Designing a minibinder against a Bradyrhizobium sulfotransferase domain

The target, a sulfotransferase domain-containing protein from Bradyrhizobium: MRVILAAGTQRSGSTWVFNVARLILRTQDPNLKTAWIDDYVPGTETSALLKIHIPDDQWSERAETVLTCHRDLRDVIVSLHDRGWVNKDDKGAALAAAKTTRECHEYWSARSDIDLSYVEIINHPQTSAQRIARACGISIDPNTAAQIVHEVDGLIDGVASYNTENQLHPNHRRDGRIGRWIGNLNADTAEAIVSDNRDWFVRFGYLT

The starting binder, 77 residues long: MLFENENLTEEEKEARLKRYKKQIKRFLKFRGLEELLKNPPLKTDNFPSVDEIDNPEALGPLREILGPDFFFVFADD

Modelled complex:
């Protein structure tokens, strides 16, 4: 039984990667099971696509394929503020959240078959879909990639309640701009996030 | 509020509670703190019930242990 992990960090395009992978894998395996990792109940499925955020050595060893993504940690924090997960007046919580997000990305990306930047997802979604397919051992043409991206974009609209198949929540839609932190994140907090995580920012292309 | 702006049934709340218990265990393993599962408030009979999960004050002991990482355990994206 094949295990694929969608192990992108929160607020970094992880649900987009999961849904693109889901649609691609479904073209090859009608018995694909999809779940949030903690809801997964093994059965007779031939493959499983599981969404996970928190590092887990057992699942890391079990997985045949690991898909990851990353986003500017300052943009991640703004997204967490908007969802009410991190208090925008609490600099310490923002710094801790950024550090934990970095550590989780480093853990999973070291084991990944593909690691997509949020910039690639936003600016080159069809190419990103083809790269996800390739990481799963599947070749898709540009027209198929475009159809998958279009369908995933359509899923985000109209979410009434949590959907276990696509992992979308009500109000999942947010402003997903690159550089959203500019004008939306306290300047001292933004500087501290970069300072505390400077090597990561350089390595993954977020420092100019 | 963990379930802010959602109208969850009791069954949906119970499913979320099971998920959170597993995520806490996974997070503590990641941090090398799994021994905390043997002690209150993380010990099974001290964990918030379905009726308590919507009450922010009932989560206080978990927030003290998880600290700023509270969101990471409970945010499932």
């Amino acid at each position: 039984m094949r295990v694929i992990l969608a192990a992108g960090t929160q607020r970094s395009g992880s649900t987009w990667v999961f849904n693109v992978a889901r649609l691609i894998l479904r073209t090859q395996d009608p018995n694909l099971k999809t779940a949030w990792i903690d809801d997964y109940v093994p059965g007779t499925e031939t493959s499983a696509l599981l969404k996970i955020h928190i590092p887990d050595d057992q699942w890391s060893e079990r997985a045949e394929t690991v898909l990851t993504c990353h986003r500017d940690l300052r943009d991640v924090i703004v997204s967490l503020h908007d969802r009410g997960w991190v208090n925008k007046d609490d600099k310490g919580a923002a710094l801790a959240a950024a550090k934990t997000t970095r550590e989780c990305h480093e853990y999973w990306s070291a084991r990944s078959d593909i690691d997509l930047s949020y910039v690639e997802i936003i600016n080159h979604p069809q190419t990103s879909a083809q790269r996800i397919a390739r990481a799963c051992g599947i070749s898709i043409d540009p027209n198929t990639a475009a159809q998958i991206v279009h369908e995933v974009d359509g899923l985000i609209d109209g979410v009434a309640s949590y959907n276990t198949e696509n992992q979308l929540h009500p109000n999942h839609r947010r402003d997903g701009r690159i550089g959203r932190w500019i004008g939306n994140l306290n300047a001292d907090t933004a500087e501290a996030i970069v300072s505390d995580n400077r090597d990561w920012f350089v390595r993954f292309g977020y420092l100019t | 509020m963990l379930f802010e702006n959602e109208n969850l049934t009791e069954e949906e709340k119970e499913a979320r509670l099971k998920r959170y218990k597993k995520q806490i265990k996974r997070f503590l393993k990641f941090r090398g703190l799994e021994e905390l599962l043997k002690n209150p408030p993380l010990k099974t009979d001290n964990f918030p019930s379905v009726d308590e999960i919507d009450n922010p004050e009932a989560l206080g002991p978990l927030r003290e242990i998880l600290g700023p990482d509270f969101f990471f355990v409970f945010a499932d994206d």

The binder's first helix lies along target W36, I54 and P55 and the acidic D38, D39 and D56. Its fourth helix meets a largely nonpolar patch around target L80, W85, A97 and T100, and its tail reaches the target loop holding Q10 and R11.

All structures and outcomes here come from computation, and none from measurement. Each variant carries substitutions in the binder and is compared with the template, the best design so far.

Problem. What is the likely effect of T9S, R31K and F72K together?

Solution. Likely a loss in binding. Binder position 9 has no steady contact either way, and K31 keeps the arginine's bonds to target T100 and E103, though it sits near the like charge of K99. K72 gives up the phenylalanine's packing against target Q10, I54 and C104. A charge in this nonpolar spot is a plausible cause, but it is not tested alone.

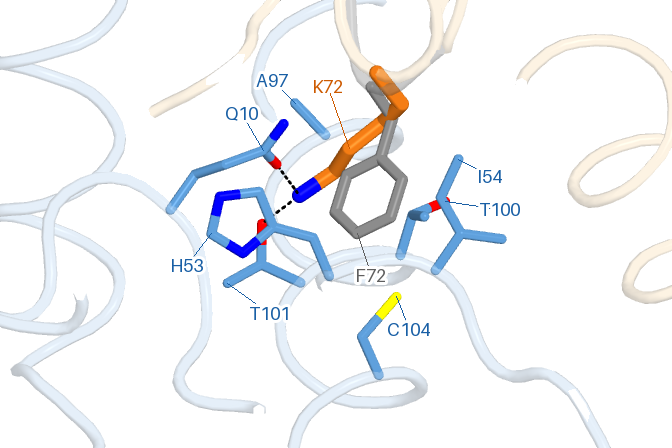
F72K near target Q10, I54, T100 and C104, with the old side chain gray, the new one orange and target residues blue. Only one of the repeated predictions is pictured each time, with dashes for its possible hydrogen bonds; some don't hold up in repeat predictions, and the text doesn't count them.

Problem. How is binding affected by D77Q?

Solution. It isn't, really, according to the prediction. The binder's terminal residue loses its salt bridge to target R11, but glutamine hydrogen-bonds to R11, R83 and H169 and rests against W85 and H172. The new contacts may offset the lost charge pair. The starting design remains the template.

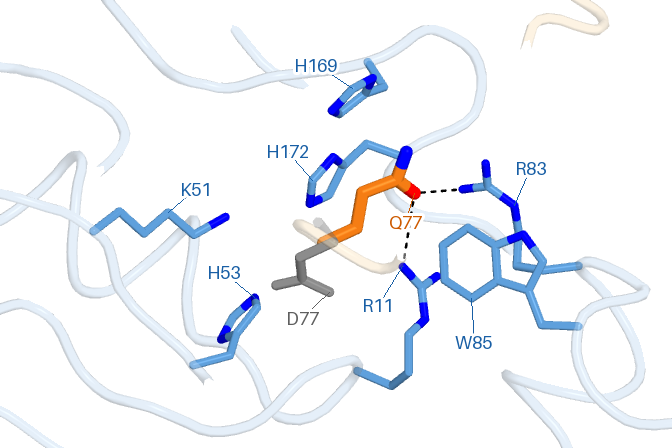
D77Q among target R11, R83, W85, H169 and H172.

Problem. Does the variant with Q23N, F72I and A75G lose or gain affinity relative to the template?

Solution. It gains predicted affinity. Binder residue 23 moves from target W36 to I54. I72 keeps the phenylalanine's packing on target I54, T100 and C104, while G75 only grazes Q10 and W85. Binder E6 and N7 also pick up hydrogen bonds to the backbone of target Y162 and A160. No single substitution can take the credit, and all three enter the template.

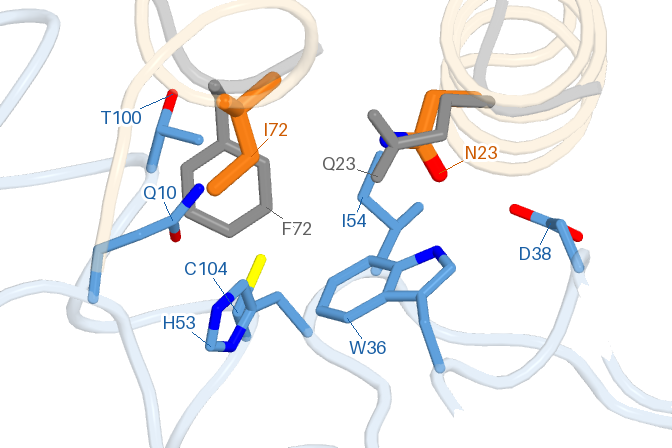
F72I and Q23N with target Q10, W36, I54, T100 and C104.

Problem. Is binding lower or higher after G75A?

Solution. Neither; it is modelled as essentially the same. Alanine restores a backbone hydrogen bond to target Q10 and packing on W85, while the bonds from binder E6 and N7 disappear. This suggests that the glycine contributed little to the previous gain. The template keeps G75.

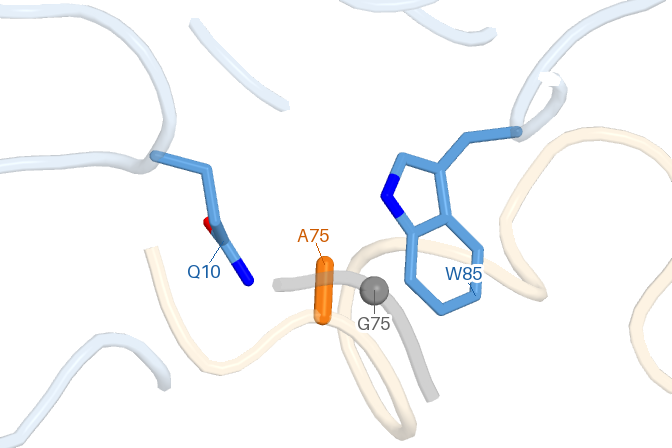
G75A beside target Q10 and W85.

Problem. Would the P68G variant bind the target better or worse than the template?

Solution. Better, in the prediction. The proline sat against target A93 and A96, whereas glycine only brushes that surface. Binder F71 now packs on target Q10, and binder D77 gains hydrogen bonds to S14 and the R11 backbone. Removing the rigid ring just before the fourth helix may let that helix and the tail settle more favorably. G68 joins the template.

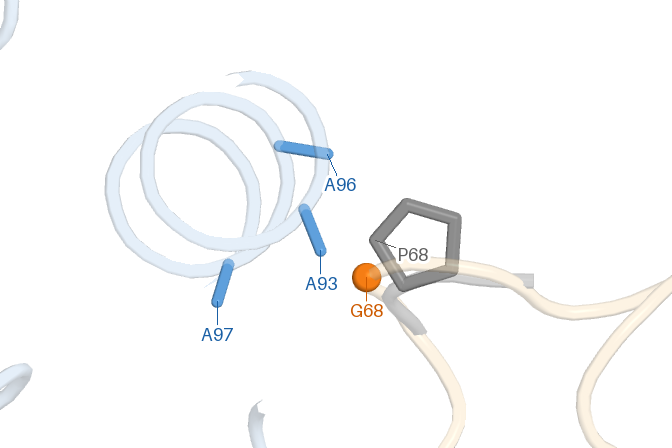
P68G facing target A93, A96 and A97.

Problem. Would ordering F27L give me a better binder than I have now?

Solution. No, a far worse one is predicted. Both side chains pack on target I54, so the contacts do not explain the drop. The broad aromatic ring may fill the space better or brace the binder's own fold.

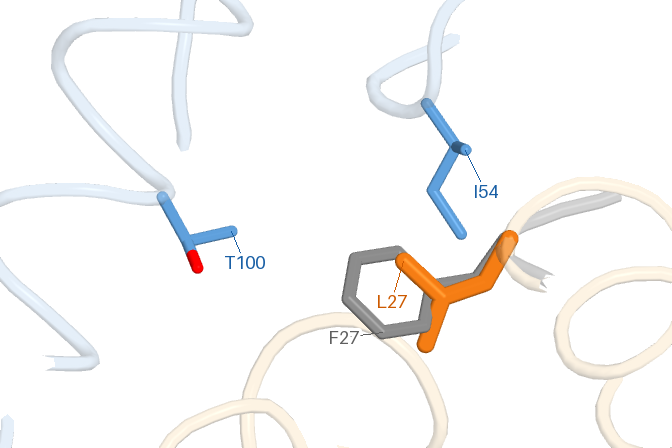
F27L near target I54 and T100.

Problem. What is the likely effect of combining F30M, G68W and F71M?

Solution. Likely a large loss in binding. M30 keeps target P55 but lets go of E103. F71 had touched target Q10, L80, W85, A97 and T100, and M71 retains only W85, while W68 takes over much of that patch. The bulky tryptophan may displace a well-fitted anchor, though the three effects cannot be separated.

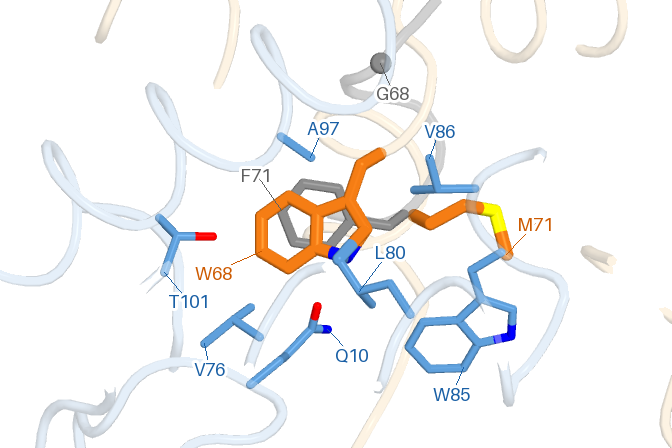
G68W and F71M with target Q10, L80, W85, V86 and A97.

Problem. How is binding affected by D69L?

Solution. Very negatively, by the computed result. The aspartate's hydrogen bond to target T100 gives way to leucine packing on A96 and T100. The threonine hydroxyl apparently needs a polar partner here. Aspartate also suits the start of a helix, so the binder's own structure may suffer too.

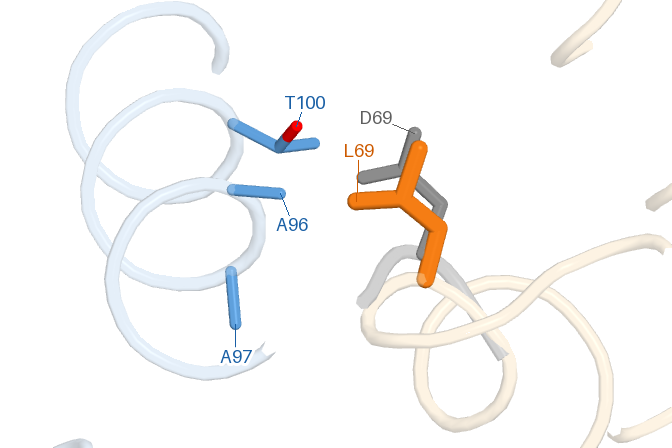
D69L next to target A96, A97 and T100.

Problem. Does the variant with E57K, L62I and G75A lose or gain affinity relative to the template?

Solution. Neither gain nor loss is expected. Binder positions 57 and 62 make no lasting target contact before or after. A75 now lies against target W36, H53 and I54, but binder I72 leaves I54 and F71 loses its backbone bond to Q10. The contacts seem to be rearranged without net benefit, and the template stands.

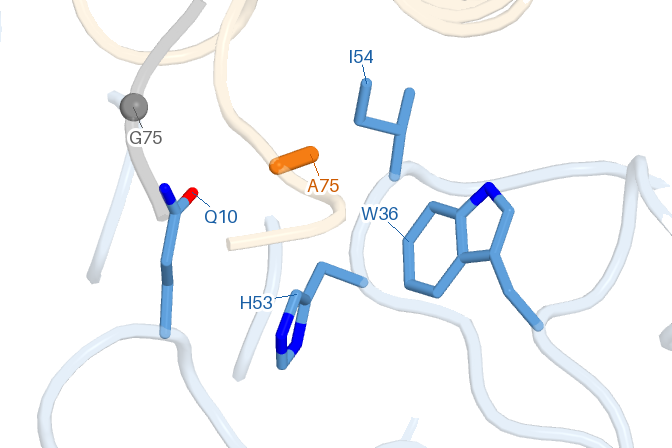
G75A with target Q10, W36, H53 and I54, the old binder superimposed on the new pose.

Problem. Is binding lower or higher after L2V, R19Q and F74Y?

Solution. Much lower, as modelled. Binder position 2 stays clear of the target, and Y74 adds packing on target W85. Q19 still rests on target W36 but lacks the arginine's salt bridge to D39 and hydrogen bond to Y162. Those lost bonds are a reasonable suspect, although the other substitutions may contribute.

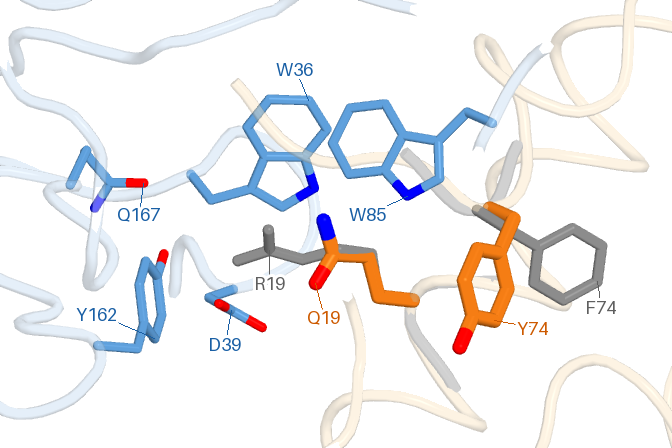
R19Q and F74Y with target W36, D39, W85 and Y162.

Problem. Would the R19L variant bind the target better or worse than the template?

Solution. Worse, the prediction says. Leucine leaves target W36 and lies against D38 and D39, with no way to pair with their charges or bond to Y162. This lone substitution suggests that the acidic patch favors a long, positively charged side chain.

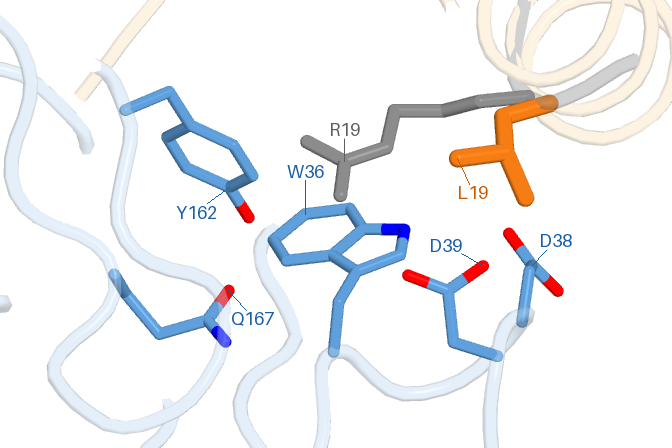
R19L near target W36, D38, D39 and Y162.

Problem. Would ordering R31F give me a better binder than I have now?

Solution. No, it is expected to be worse. The arginine hydrogen-bonds to target T100 and forms a salt bridge with E103, whereas phenylalanine makes only glancing contact with E103. Binder F30 shifts from target E103 to Y107. The polar bonds seem worth more than relief from the nearby positive charge of target K99.

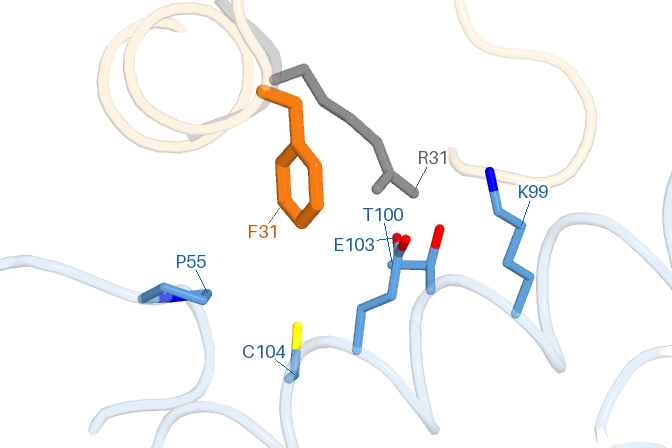
R31F beside target K99, T100 and E103.

Problem. What is the likely effect of I72S?

Solution. Likely a large loss in binding. Isoleucine sits between target I54 and T100, while the small, polar serine scarcely reaches Q10 and I54. Binder F71 also loses its backbone bond to target Q10. With phenylalanine and isoleucine both serving here, and the earlier lysine variant faring worse, the position appears to need nonpolar bulk.

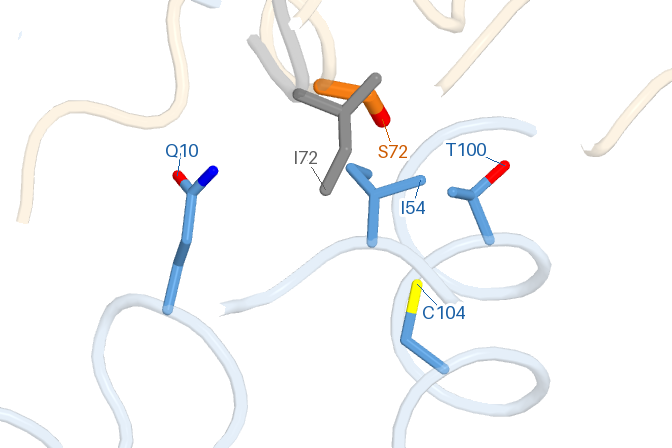
I72S among target Q10, I54, T100 and C104.

Problem. How is binding affected by F71W?

Solution. Negatively, in the model. Tryptophan covers the same target residues as phenylalanine and adds V86, but the backbone hydrogen bond to Q10 goes. Binder I72 comes off target T100, and binder D77 loses contacts with T15 and K51. The larger ring probably nudges its neighbors out of place.

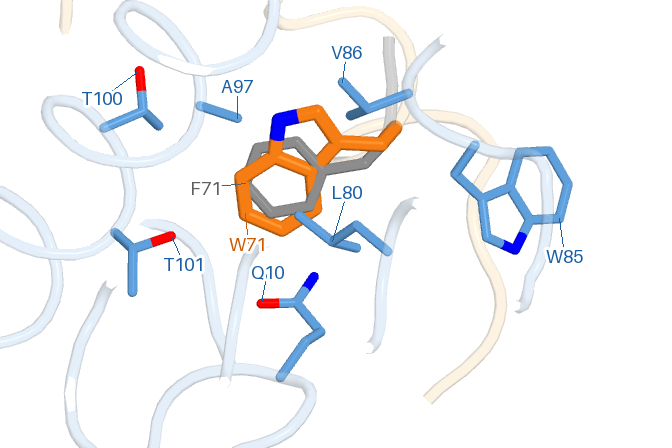
F71W surrounded by target Q10, L80, W85, V86, A97 and T100.

Problem. Does the variant with N5D, R19G and F27A lose or gain affinity relative to the template?

Solution. It loses a great deal of predicted affinity. Binder position 5 goes from faint contact to no steady contact. G19 abandons target W36, D39 and Y162, and A27 still touches I54 with far less side chain. Positions 19 and 27 have each proved sensitive alone, so both may contribute.

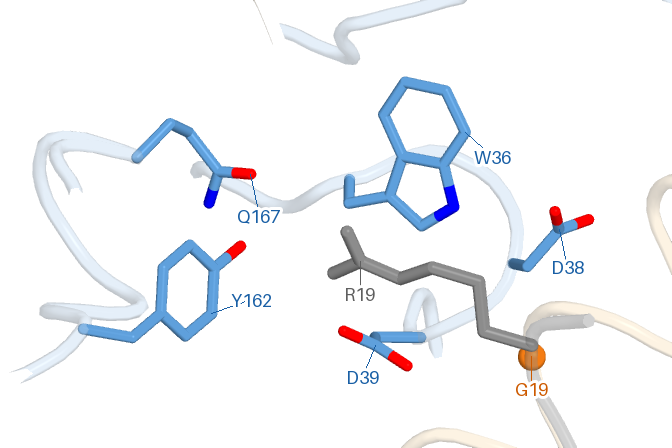
R19G near target W36, D38, D39 and Y162.

Problem. Is binding lower or higher after R19S, R31Q and D77T?

Solution. It is computed to be much lower. S19 hydrogen-bonds to target W36 and D38 but has no salt bridge to D39, and Q31 hardly reaches T100 or E103. D77 had paired with target K51 and bonded to R11, S14, T15 and H172, whereas T77 only leans on W36. Charge pairs vanish at all the substituted positions, so the blame cannot be assigned to one.

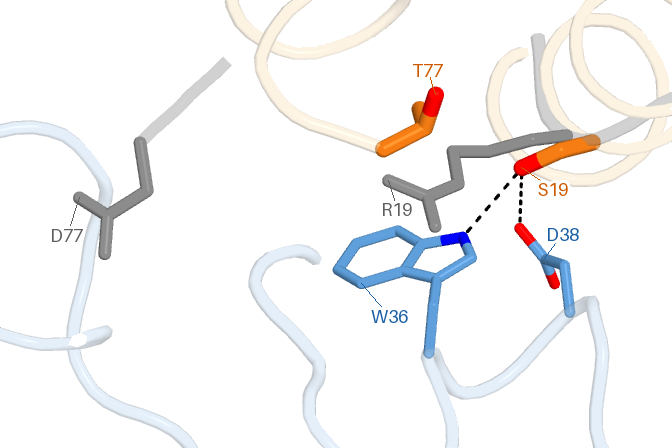
D77T and R19S with target W36 and D38, the old binder superimposed on the new pose.

Problem. Would the R31A variant bind the target better or worse than the template?

Solution. Worse, by prediction. Alanine is too short to keep the arginine's bonds to target T100 and E103, and makes no steady contact. Since small and large nonpolar replacements both fall short, the missing polar bonds are the likely reason.

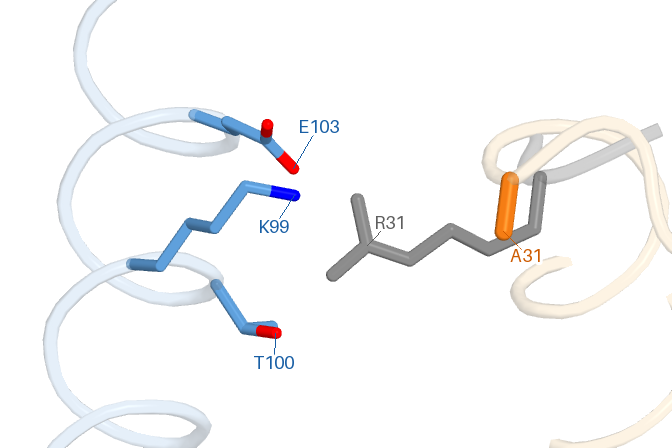
R31A facing target K99, T100 and E103.

The best design overall carries Q23N, P68G, F72I and A75G. It is predicted to bind far better than the starting design, with a confidently modelled interface.

Its sequence: MLFENENLTEEEKEARLKRYKKNIKRFLKFRGLEELLKNPPLKTDNFPSVDEIDNPEALGPLREILGGDFFIVFGDD

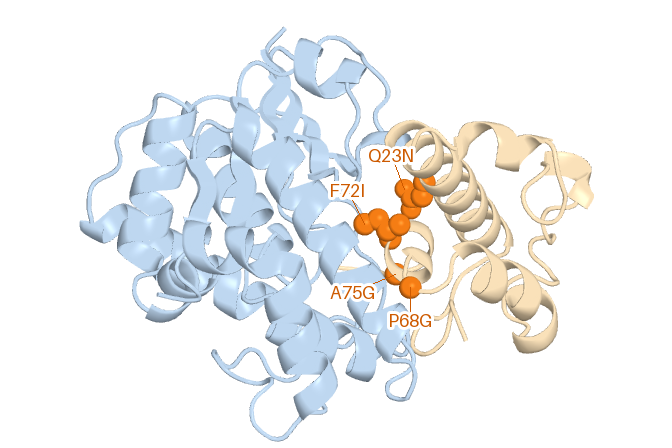
The final complex, with the target pale blue, the binder pale orange and the side chains that differ from the start as orange spheres.

For this target, the predictions favor a nonpolar center flanked by matched polar groups. Binder F71 fits the patch formed by target L80, W85 and A97. Position 72 needs a sizable hydrophobic side chain, such as isoleucine, between target I54 and T100, and position 27 prefers phenylalanine against I54. Just before the fourth helix, glycine at 68 is favored over proline.

Around that center, the predictions favor binder R19 reaching target D39 and Y162, R31 reaching T100 and E103, and D69 bonding to T100. Binder R26 pairs with target D38 and D56, though it is never varied. The tail seems more tolerant: position 75 accepts glycine or alanine, and glutamine matched aspartate at 77 in the starting design.

The changes to avoid are nonpolar replacements at 19, 31 or 69, leucine at 27, a small polar residue at 72, and tryptophan at 71, where touching more of the target still lowers predicted binding.